# Side-chain replacements in an antibody Fv against ApaG

Target, the bacterial protein ApaG: MITEVTEGIKISVDTAYEPTHSQPVNSMFLFSYTITIENCGSETVRLLRRHWHIFESSGEKREVEGKGVVGEQPTLDPGDSHEYTSACDLSTEIGKMHGTYLMERSNTGERFYVNIPEFVMVVPHALN

Starting Fv, with heavy (HC) and light (LC) chains each numbered sequentially: VH: QVQLQESGPGLVKPSETLSLTCTVSGFIEKRFLWHWVRQAPGKGLEWLGVIDHKGKAFYNTPFTSRLTISVDTSKNQFSLKLSSVTAADTAVYYCARSEDLLIQHWGQGTLVTVSS VL: EIVLTQSPDFQSVTPKEKVTITCRASQSVTILLHWYQQKPDQSPKLLIKHASELVSGIPSRFSGSGSGTDFTLTINSLEAEDAATYYCQQTDDLPLTFGQGTKLEIK

Here is the predicted structure of the unmutated complex.
């Protein structure tokens, strides 16, 4: 589990390789990731957008930018948390992701970015 | 690979409730979202709604008053109920699974005919 | 609600020719636009995800391009088995929406 805090917003990431949902013979390696977003600050915030940067060991790079997380734009009061799970397909056995969330402070309308810590996705046998 | 199997009556009378169940060969769990999509004969695909493993659902706007999607994780099933049906609800109904809202797995579909 | 408009609705094509299908979104969906193929009496099959990522196991004659509001599916050197209806779909915002479909037939 990898954790980073930006302006009182704590982002924690767990990832797992999903062998039953992968197709190695077709170069498709599925990884799940579970994100926990915790408001450790003193102000209510709302998640507006996500922006991912995805890198593969082949040198390929991709970005995904969109509204919310898995169809939701959670509002977090101080002490609240939101957890969601999603997935990433790689064409190689090794890759990494990092990104940002665009957040909005409910009381002022101020927008700010929260870092999603970089995490590595590795098929277990490739760790040798 | 996950398999999705739609089941339910193929014929429903007007004004009654259309009820379908999707049985999942794997588990209904937090990694995936579960969808219903339909296709009237000779027409395009129409997204009906989605549900998560906790039972939180989102419905397409025209269906918010008539559609209920539910989940039973102990049976690895999710269900559709569409009330007050008319002939316009005649379609092939698909259940589907998505990751990050991207549908990658579909059931084979089941035709439901609304006829008196 | 994001409306996707495909063009053309129908096209009769000759084998080995290049086919281009377009999808226009009523507002930006960034790259969250995907393409499905549906043959008669079959479930849809995902071809292209995130505008341009070819799905594993899909022939390389299929490609996708675009971002924002304008997207294109291309079939280079059409084969008889490509006769099907093609749909674009967006996943940027709920409700999820499909284009109206493009039916390809072989001459």
């Amino acid at each position: 589990m990898i954790t980073e805090v930006t302006e009182g917003i704590k982002i924690s990431v767990d990832t797992a390789y999903e062998p039953t949902h992968s197709q190695p013979v077709n170069s498709m390696f599925l990884f799940s990731y579970t994100i926990t977003i915790e408001n450790c600050g003193s102000e209510t915030v709302r998640l507006l957008r996500r922006h991912w940067h995805i890198f593969e060991s082949s040198g390929e790079k991709r970005e995904v930018e969109g509204k919310g997380v898995v169809g939701e734009q959670p509002t977090l009061d101080p002490g609240d948390s939101h957890e969601y799970t999603s997935a990433c397909d790689l064409s190689t056995e090794i890759g990494k992701m990092h990104g940002t969330y665009l957040m909005e402070r409910s009381n002022t309308g101020e927008r700010f970015y929260v870092n999603i810590p970089e995490f590595v996705m590795v098929v277990p046998h490739a760790l040798n | 690979q996950v398999q999705l199997q739609e089941s339910g009556p193929g014929l429903v009378k007007p004004s009654e409730t259309l009820s379908l169940t999707c049985t999942v060969s794997g588990f209904i769990e937090k990694r995936f979202l579960w969808h219903w999509v339909r296709q009237a004969p000779g027409k395009g695909l129409e997204w009906l709604g989605v549900i998560d493993h906790k039972g939180k659902a989102f419905y397409n706007t025209p269906f918010t008053s008539r559609l209920t999607i539910s989940v039973d994780t102990s049976k690895n099933q999710f269900s559709l109920k569409l009330s007050s049906v008319t002939a316009a609800d005649t379609a092939v109904y698909y259940c589907a699974r998505s990751e990050d809202l991207l549908i990658q797995h579909w059931g084979q579909g089941t035709l439901v005919t609304v006829s008196s | 609600e994001i409306v996707l408009t495909q063009s053309p609705d129908f096209q009769s094509v000759t084998p080995k020719e290049k086919v281009t299908i377009t999808c226009r979104a009523s507002q930006s969906v960034t790259i969250l636009l995907h393409w499905y193929q549906q043959k008669p009496d079959q479930s849809p099959k995902l071809l292209i995800k995130h505008a341009s990522e070819l799905v594993s196991g899909i022939p390389s004659r299929f490609s996708g391009s675009g971002s924002g509001t304008d997207f294109t599916l291309t079939i280079n050197s059409l084969e008889a088995e490509d006769a099907a209806t093609y749909y674009c779909q967006q996943t940027d915002d709920l409700p999820l929406t499909f284009g109206q479909g493009t039916k390809l037939e072989i001459k």

Every structure and binding outcome described here was predicted by computation rather than measured.

## 1. HC K56→D

HC K56, in CDR-H2, lay against target E72 and formed a salt bridge with it. Replacing it with aspartate made the Fv far less likely to bind, by the model.

The variant could not be placed reliably on the target. The likely cause was charge reversal, which would turn an attraction to target E72 into a repulsion. The starting design remained the reference, the best design so far.

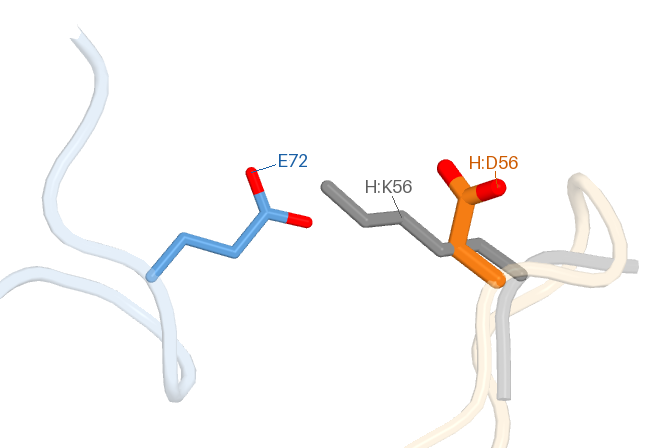
HC K56→D beside target E72, with the old side chain in gray, the new one in orange and the target in blue. Each close-up shows one of several predicted models, with close polar atoms joined by dashes; the text counts only contacts that most of the models share.

## 2. HC D100→N

HC D100, in CDR-H3, formed a salt bridge with target R50. Its replacement by asparagine was predicted to be severely damaging, and aspartate stayed.

No dependable pose emerged. Asparagine has nearly the shape of aspartate but no charge, so it probably gave up the ionic pairing while adding nothing in return.

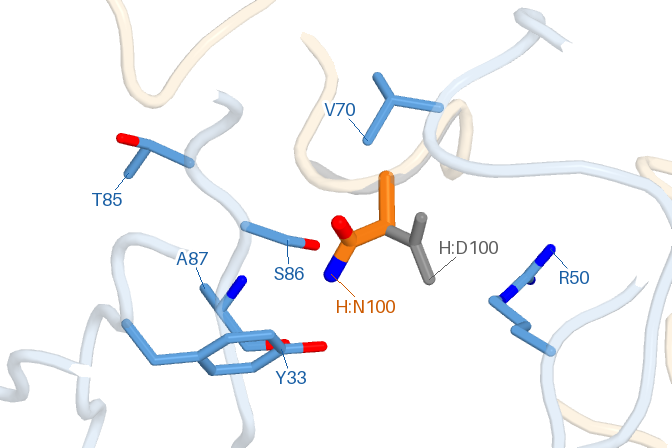
HC D100→N, laid onto the reference pose, with target residues including R50, V70 and S86.

## 3. HC L101→F

HC L101, also in CDR-H3, made a hydrophobic contact with target V70. With phenylalanine there, the design scored far below the reference and was set aside.

The modelled complex was too uncertain to supply new contacts. Both side chains are nonpolar, which suggested a problem of shape: a larger, rigid ring may not have fitted where leucine did.

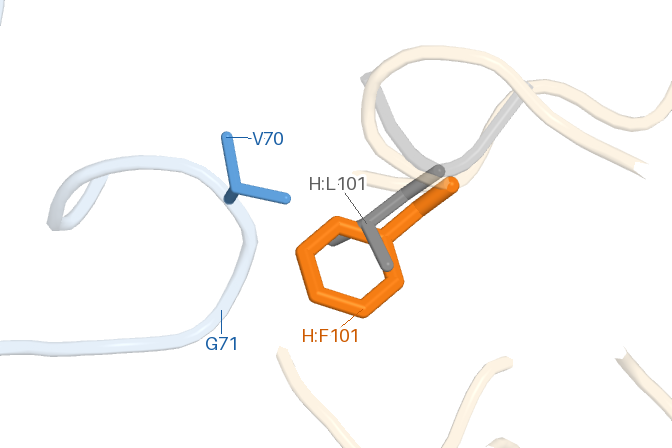
HC L101→F, superimposed on the reference pose, near target V70 and G71.

## 4. HC L33→R

HC L33, in CDR-H1, also rested on target V70. When it became arginine, predicted affinity was much higher, and this variant became the reference.

HC R33 still touched target V70, and LC T30 gained packing against target E65. These contacts hardly explained so large a gain. Possibly the arginine's hydrocarbon stem stood in for leucine while its charge eased the repulsion between HC D52 and target E72.

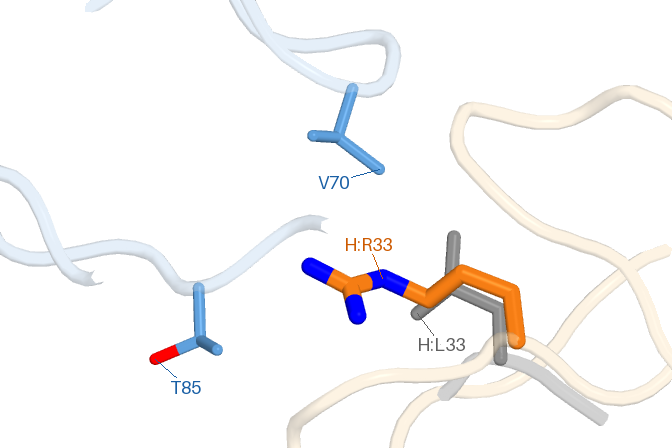
HC L33→R with target V70 and T85.

## 5. HC E99→K

In the reference, HC E99 of CDR-H3 lay against target L30 and A87, close to the like charge of target D89. A lysine replacement was predicted to be highly damaging and was not kept.

The model found no convincing placement for this variant. Although a positive charge might have complemented target D89, the nonpolar surface of target L30 and A87 may have been a poor home for lysine's long, charged side chain.

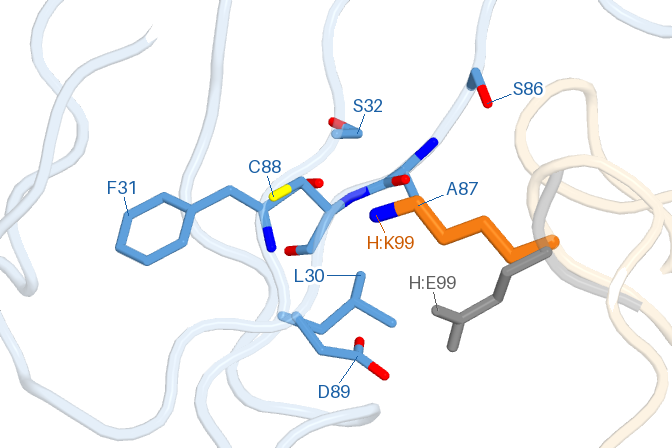
HC E99→K, laid onto the reference pose, among target residues including L30, A87 and D89.

## 6. HC L101→Q

This round exchanged HC L101, which touched target V70, for glutamine. The variant scored about level with the reference, so leucine was retained.

HC Q101 kept the contact with target V70 and reached target E72, with packing and a hydrogen bond, though the Fv sat in a different pose. A flexible polar side chain thus seemed easier to accommodate than phenylalanine, with the caveat that the two were tried on different references.

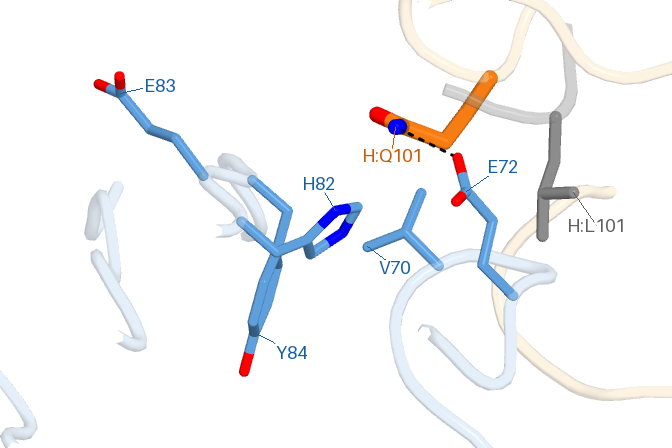
HC L101→Q, with the earlier binder laid onto the new pose, near target residues including V70 and E72.

## 7. HC K30→R

HC K30, in CDR-H1, leaned on target T85. Arginine in its place was predicted to be tolerated, with no clear benefit, and the reference stood.

HC R30 kept that packing and added a hydrogen bond to target T85 and a salt bridge to target E83. Among other shifts, however, HC R31 lost its salt bridge to target E18, and LC E53 came near the like charge of target D89. Gains and losses plausibly cancelled.

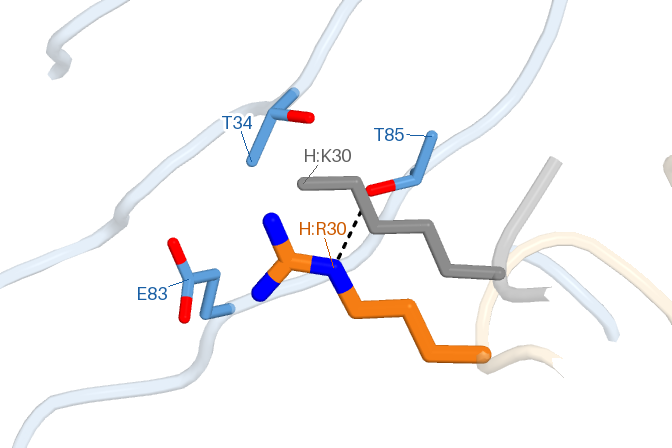
HC K30→R with target T34, E83 and T85.

## 8. HC E99→I

HC E99, still against target L30 and A87 and near target D89, was changed to isoleucine. The resulting Fv was more likely to bind, by the model, and took over as the reference, carrying HC R33 with it.

HC I99 preserved the packing without putting a negative charge beside target D89. Elsewhere, LC I31 met target V64, while HC K56 lost its packing on target E72 and LC D92 its salt bridge to target R49. Read alongside the lysine result, this suggested that the site preferred a hydrophobic residue to either charge.

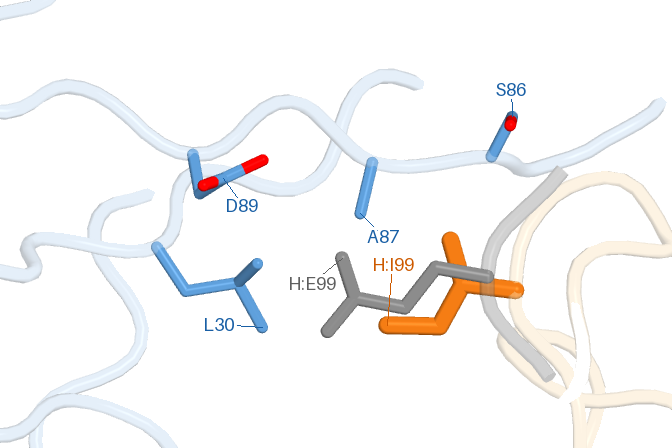
HC E99→I with target L30, S86, A87 and D89.

## 9. HC R31→F

HC R31, in CDR-H1, touched target E18, S32 and T85, forming a salt bridge to the glutamate and a hydrogen bond to target H21. Phenylalanine here was predicted to be advantageous and joined HC R33 and I99 in a new reference.

The ring gave up both polar bonds but spread across target E18, H21, L30, S32, T85, S86 and A87. HC E29 also engaged target H21 and HC F58 reached target E72, while LC I31 left target V64 and LC E53 lost its salt bridge to target R62. This largely β-strand surface apparently suited an uncharged, hydrophobic side chain, which costs less to remove from water than arginine.

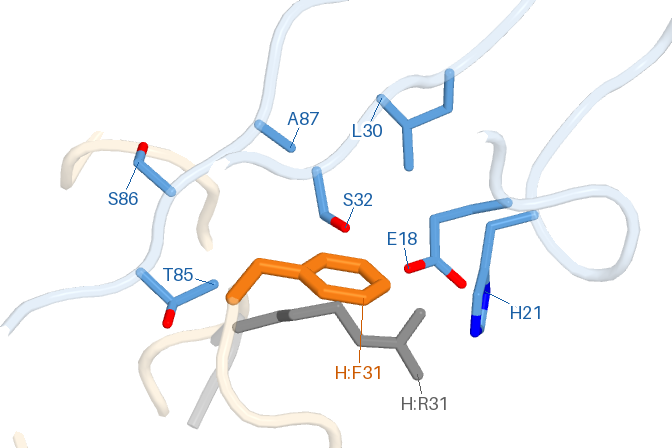
HC R31→F with target E18, H21, L30, S32, T85, S86 and A87.

## 10. HC D100→Y

HC D100, the salt-bridge partner of target R50, was replaced by tyrosine. Predicted affinity was essentially unchanged, and the reference kept aspartate.

HC Y100 hydrogen-bonded to target R50 and nestled against target R50, V69, V70, Y84 and S86. This broader contact probably repaid the lost charge in a way that the small asparagine could not, although the improved reference may also have been more forgiving.

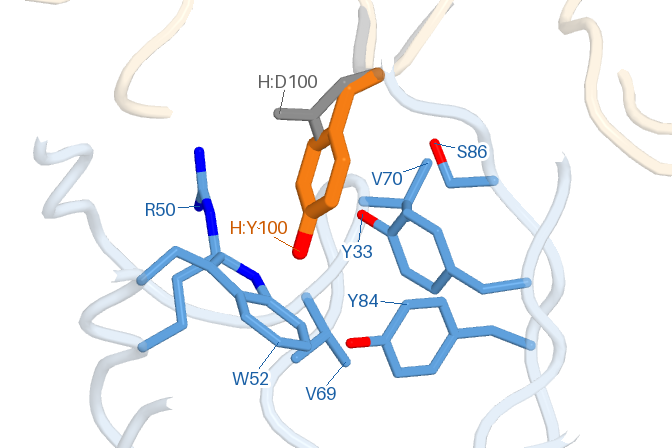
HC D100→Y among target residues including R50, V69, V70, Y84 and S86.

## 11. HC F31→Y

HC F31 covered the patch around target E18, L30 and T85, and tyrosine added a hydroxyl to its ring. The variant scored on a par with the reference and was not carried forward.

HC Y31 retained all the packing and formed a hydrogen bond to target E18. That bond may have been worth little because it replaced similar bonds to water.

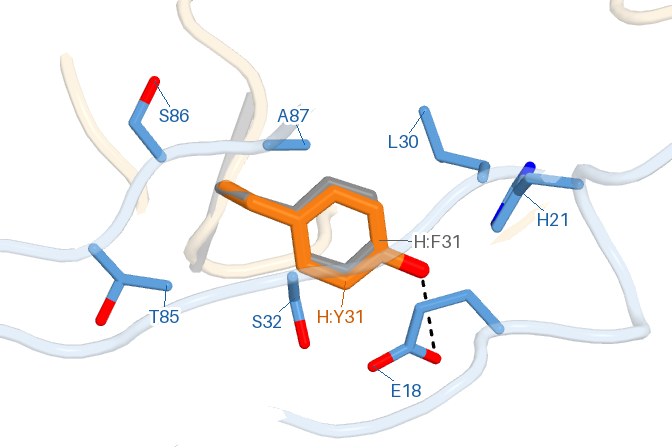
HC F31→Y with target residues including E18, H21, L30 and T85.

## 12. LC E53→D

LC E53, in CDR-L2, by now only grazed target R62. Shortening it to aspartate left the Fv about as likely to bind, by the model, and the reference was unchanged.

LC D53 made no consistent contact with the target. There was presumably little to lose at this edge of the interface.

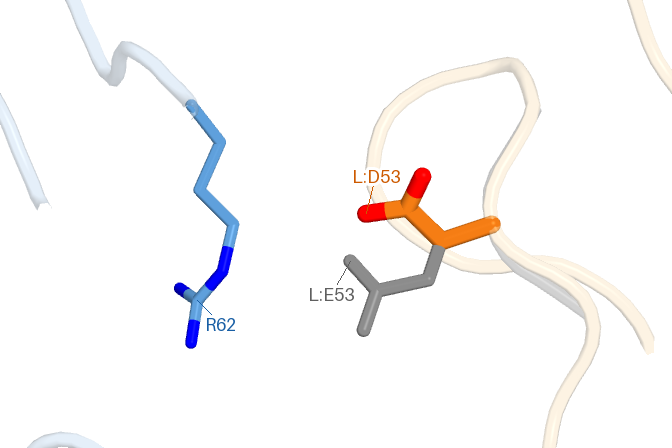
LC E53→D with target R62.

## 13. HC F31→I

The ring of HC F31, with its broad contact around target L30, S32 and T85, was exchanged for isoleucine. This replacement was predicted to be tolerated without improving the design, so phenylalanine stayed.

HC I31 touched only target E18 and S32. HC E29 lost its packing on target H21, and LC E53 regained its salt bridge to target R62. Since a smaller footprint served equally well, the gain in round 9 may have owed more to swapping arginine for an uncharged, hydrophobic residue than to the ring's reach.

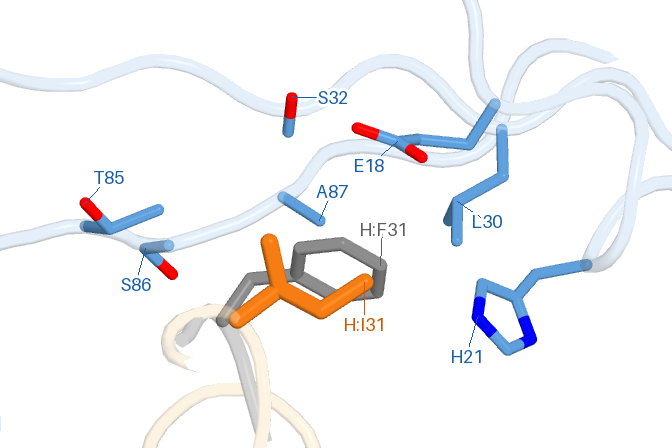
HC F31→I with target residues including E18, L30, S32 and T85.

## 14. HC E29→R

HC E29, in CDR-H1, lay against target H21 and hydrogen-bonded to it. With arginine there, the design scored neither clearly above nor below the reference, which was retained.

HC R29 kept both interactions and added a hydrogen bond to target T20. LC E53 paired with target R62, while HC F58 came away from target E72. Histidine can donate or accept hydrogen bonds, which may explain why either charge was acceptable.

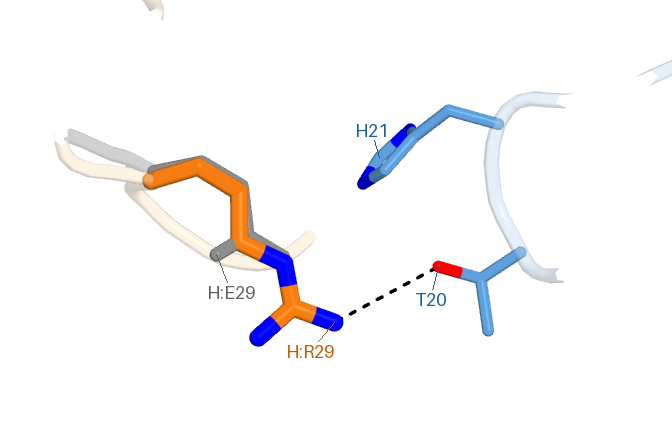
HC E29→R with target T20 and H21.

## 15. HC E29→D

The same HC E29, in contact with target H21, was shortened to aspartate. Predicted affinity hardly moved, and glutamate remained in the reference.

HC D29 held the hydrogen bond to target H21 but lost the packing, which therefore seemed to contribute little.

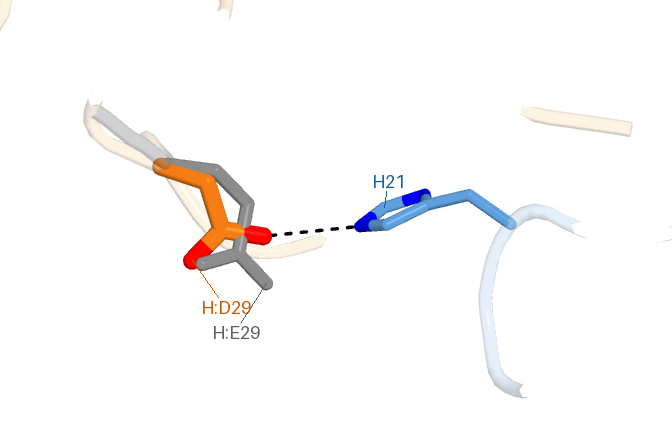
HC E29→D beside target H21.

## 16. HC F58→I

HC F58, in CDR-H2, rested against target E72. By the model, an isoleucine replacement made the Fv about equally likely to bind, and it was not adopted.

HC I58 merely brushed target G71 and E72, suggesting that the ring's contact had been dispensable.

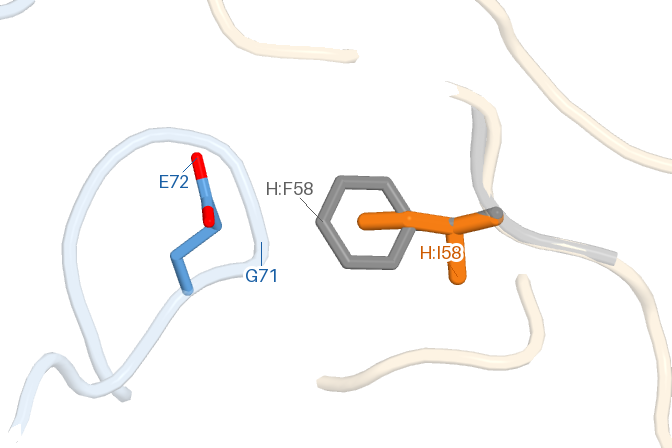
HC F58→I with target G71 and E72.

## 17. HC F58→H

HC F58, lying on target E72, was replaced by the smaller, polar ring of histidine. The variant scored about the same as the reference, which kept phenylalanine.

HC H58 maintained the packing and added a hydrogen bond to target E72. That glutamate already had HC K56 as a partner and perhaps gained little from another.

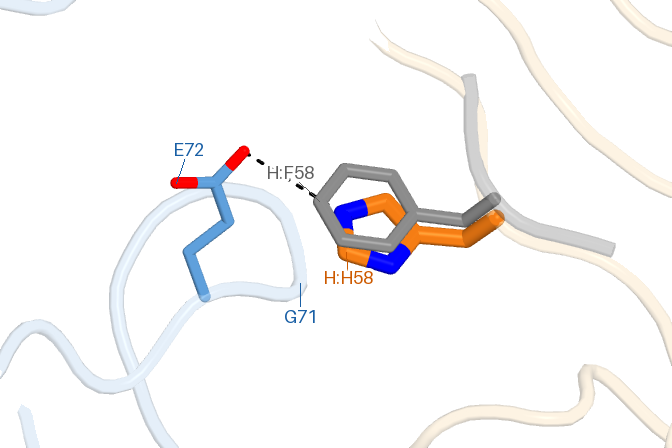
HC F58→H with target G71 and E72.

## The best design and what the predictions favored

The best design was the reference set in round 9, HC L33→R + HC E99→I + HC R31→F. Its predicted affinity was far higher than that of the starting Fv, and its interface was modelled with confidence.

Final Fv: VH: QVQLQESGPGLVKPSETLSLTCTVSGFIEKFFRWHWVRQAPGKGLEWLGVIDHKGKAFYNTPFTSRLTISVDTSKNQFSLKLSSVTAADTAVYYCARSIDLLIQHWGQGTLVTVSS VL: EIVLTQSPDFQSVTPKEKVTITCRASQSVTILLHWYQQKPDQSPKLLIKHASELVSGIPSRFSGSGSGTDFTLTINSLEAEDAATYYCQQTDDLPLTFGQGTKLEIK

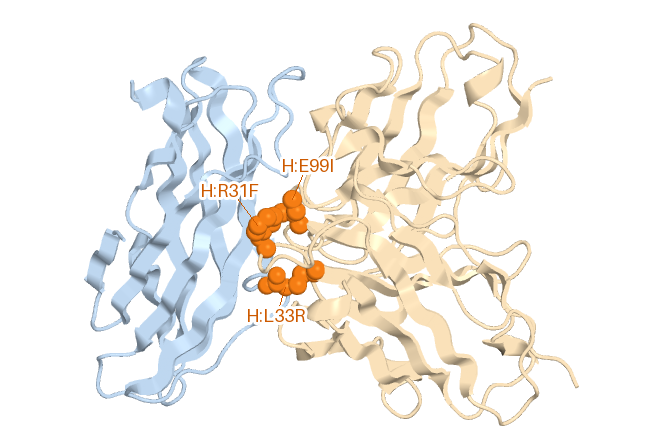
The whole final complex, with ApaG in pale blue, the Fv in pale orange and the side chains that differ from the start as orange spheres.

The predictions favored uncharged, hydrophobic side chains over the target strands bearing L30, S32 and A87: isoleucine at HC 99, and phenylalanine, tyrosine or isoleucine at HC 31. Beside target V70 they strongly favored arginine over leucine at HC 33, and accepted leucine or, in a different pose, glutamine at HC 101.

They also favored a positive HC K56 opposite target E72, and a partner for target R50 at HC 100, either aspartate for its charge or tyrosine for its hydrogen bond and packing. LC K49 and LC D93 formed salt bridges to target D89 and K67, respectively, but were never varied, so their importance was untested. The replacements at HC 29, HC 30, HC 58 and LC 53 made little difference, even when they added hydrogen bonds.

The choices to avoid, by the model, were a negative charge at HC 56, asparagine's uncompensated loss of charge at HC 100, a bulky phenylalanine at HC 101 and lysine at HC 99.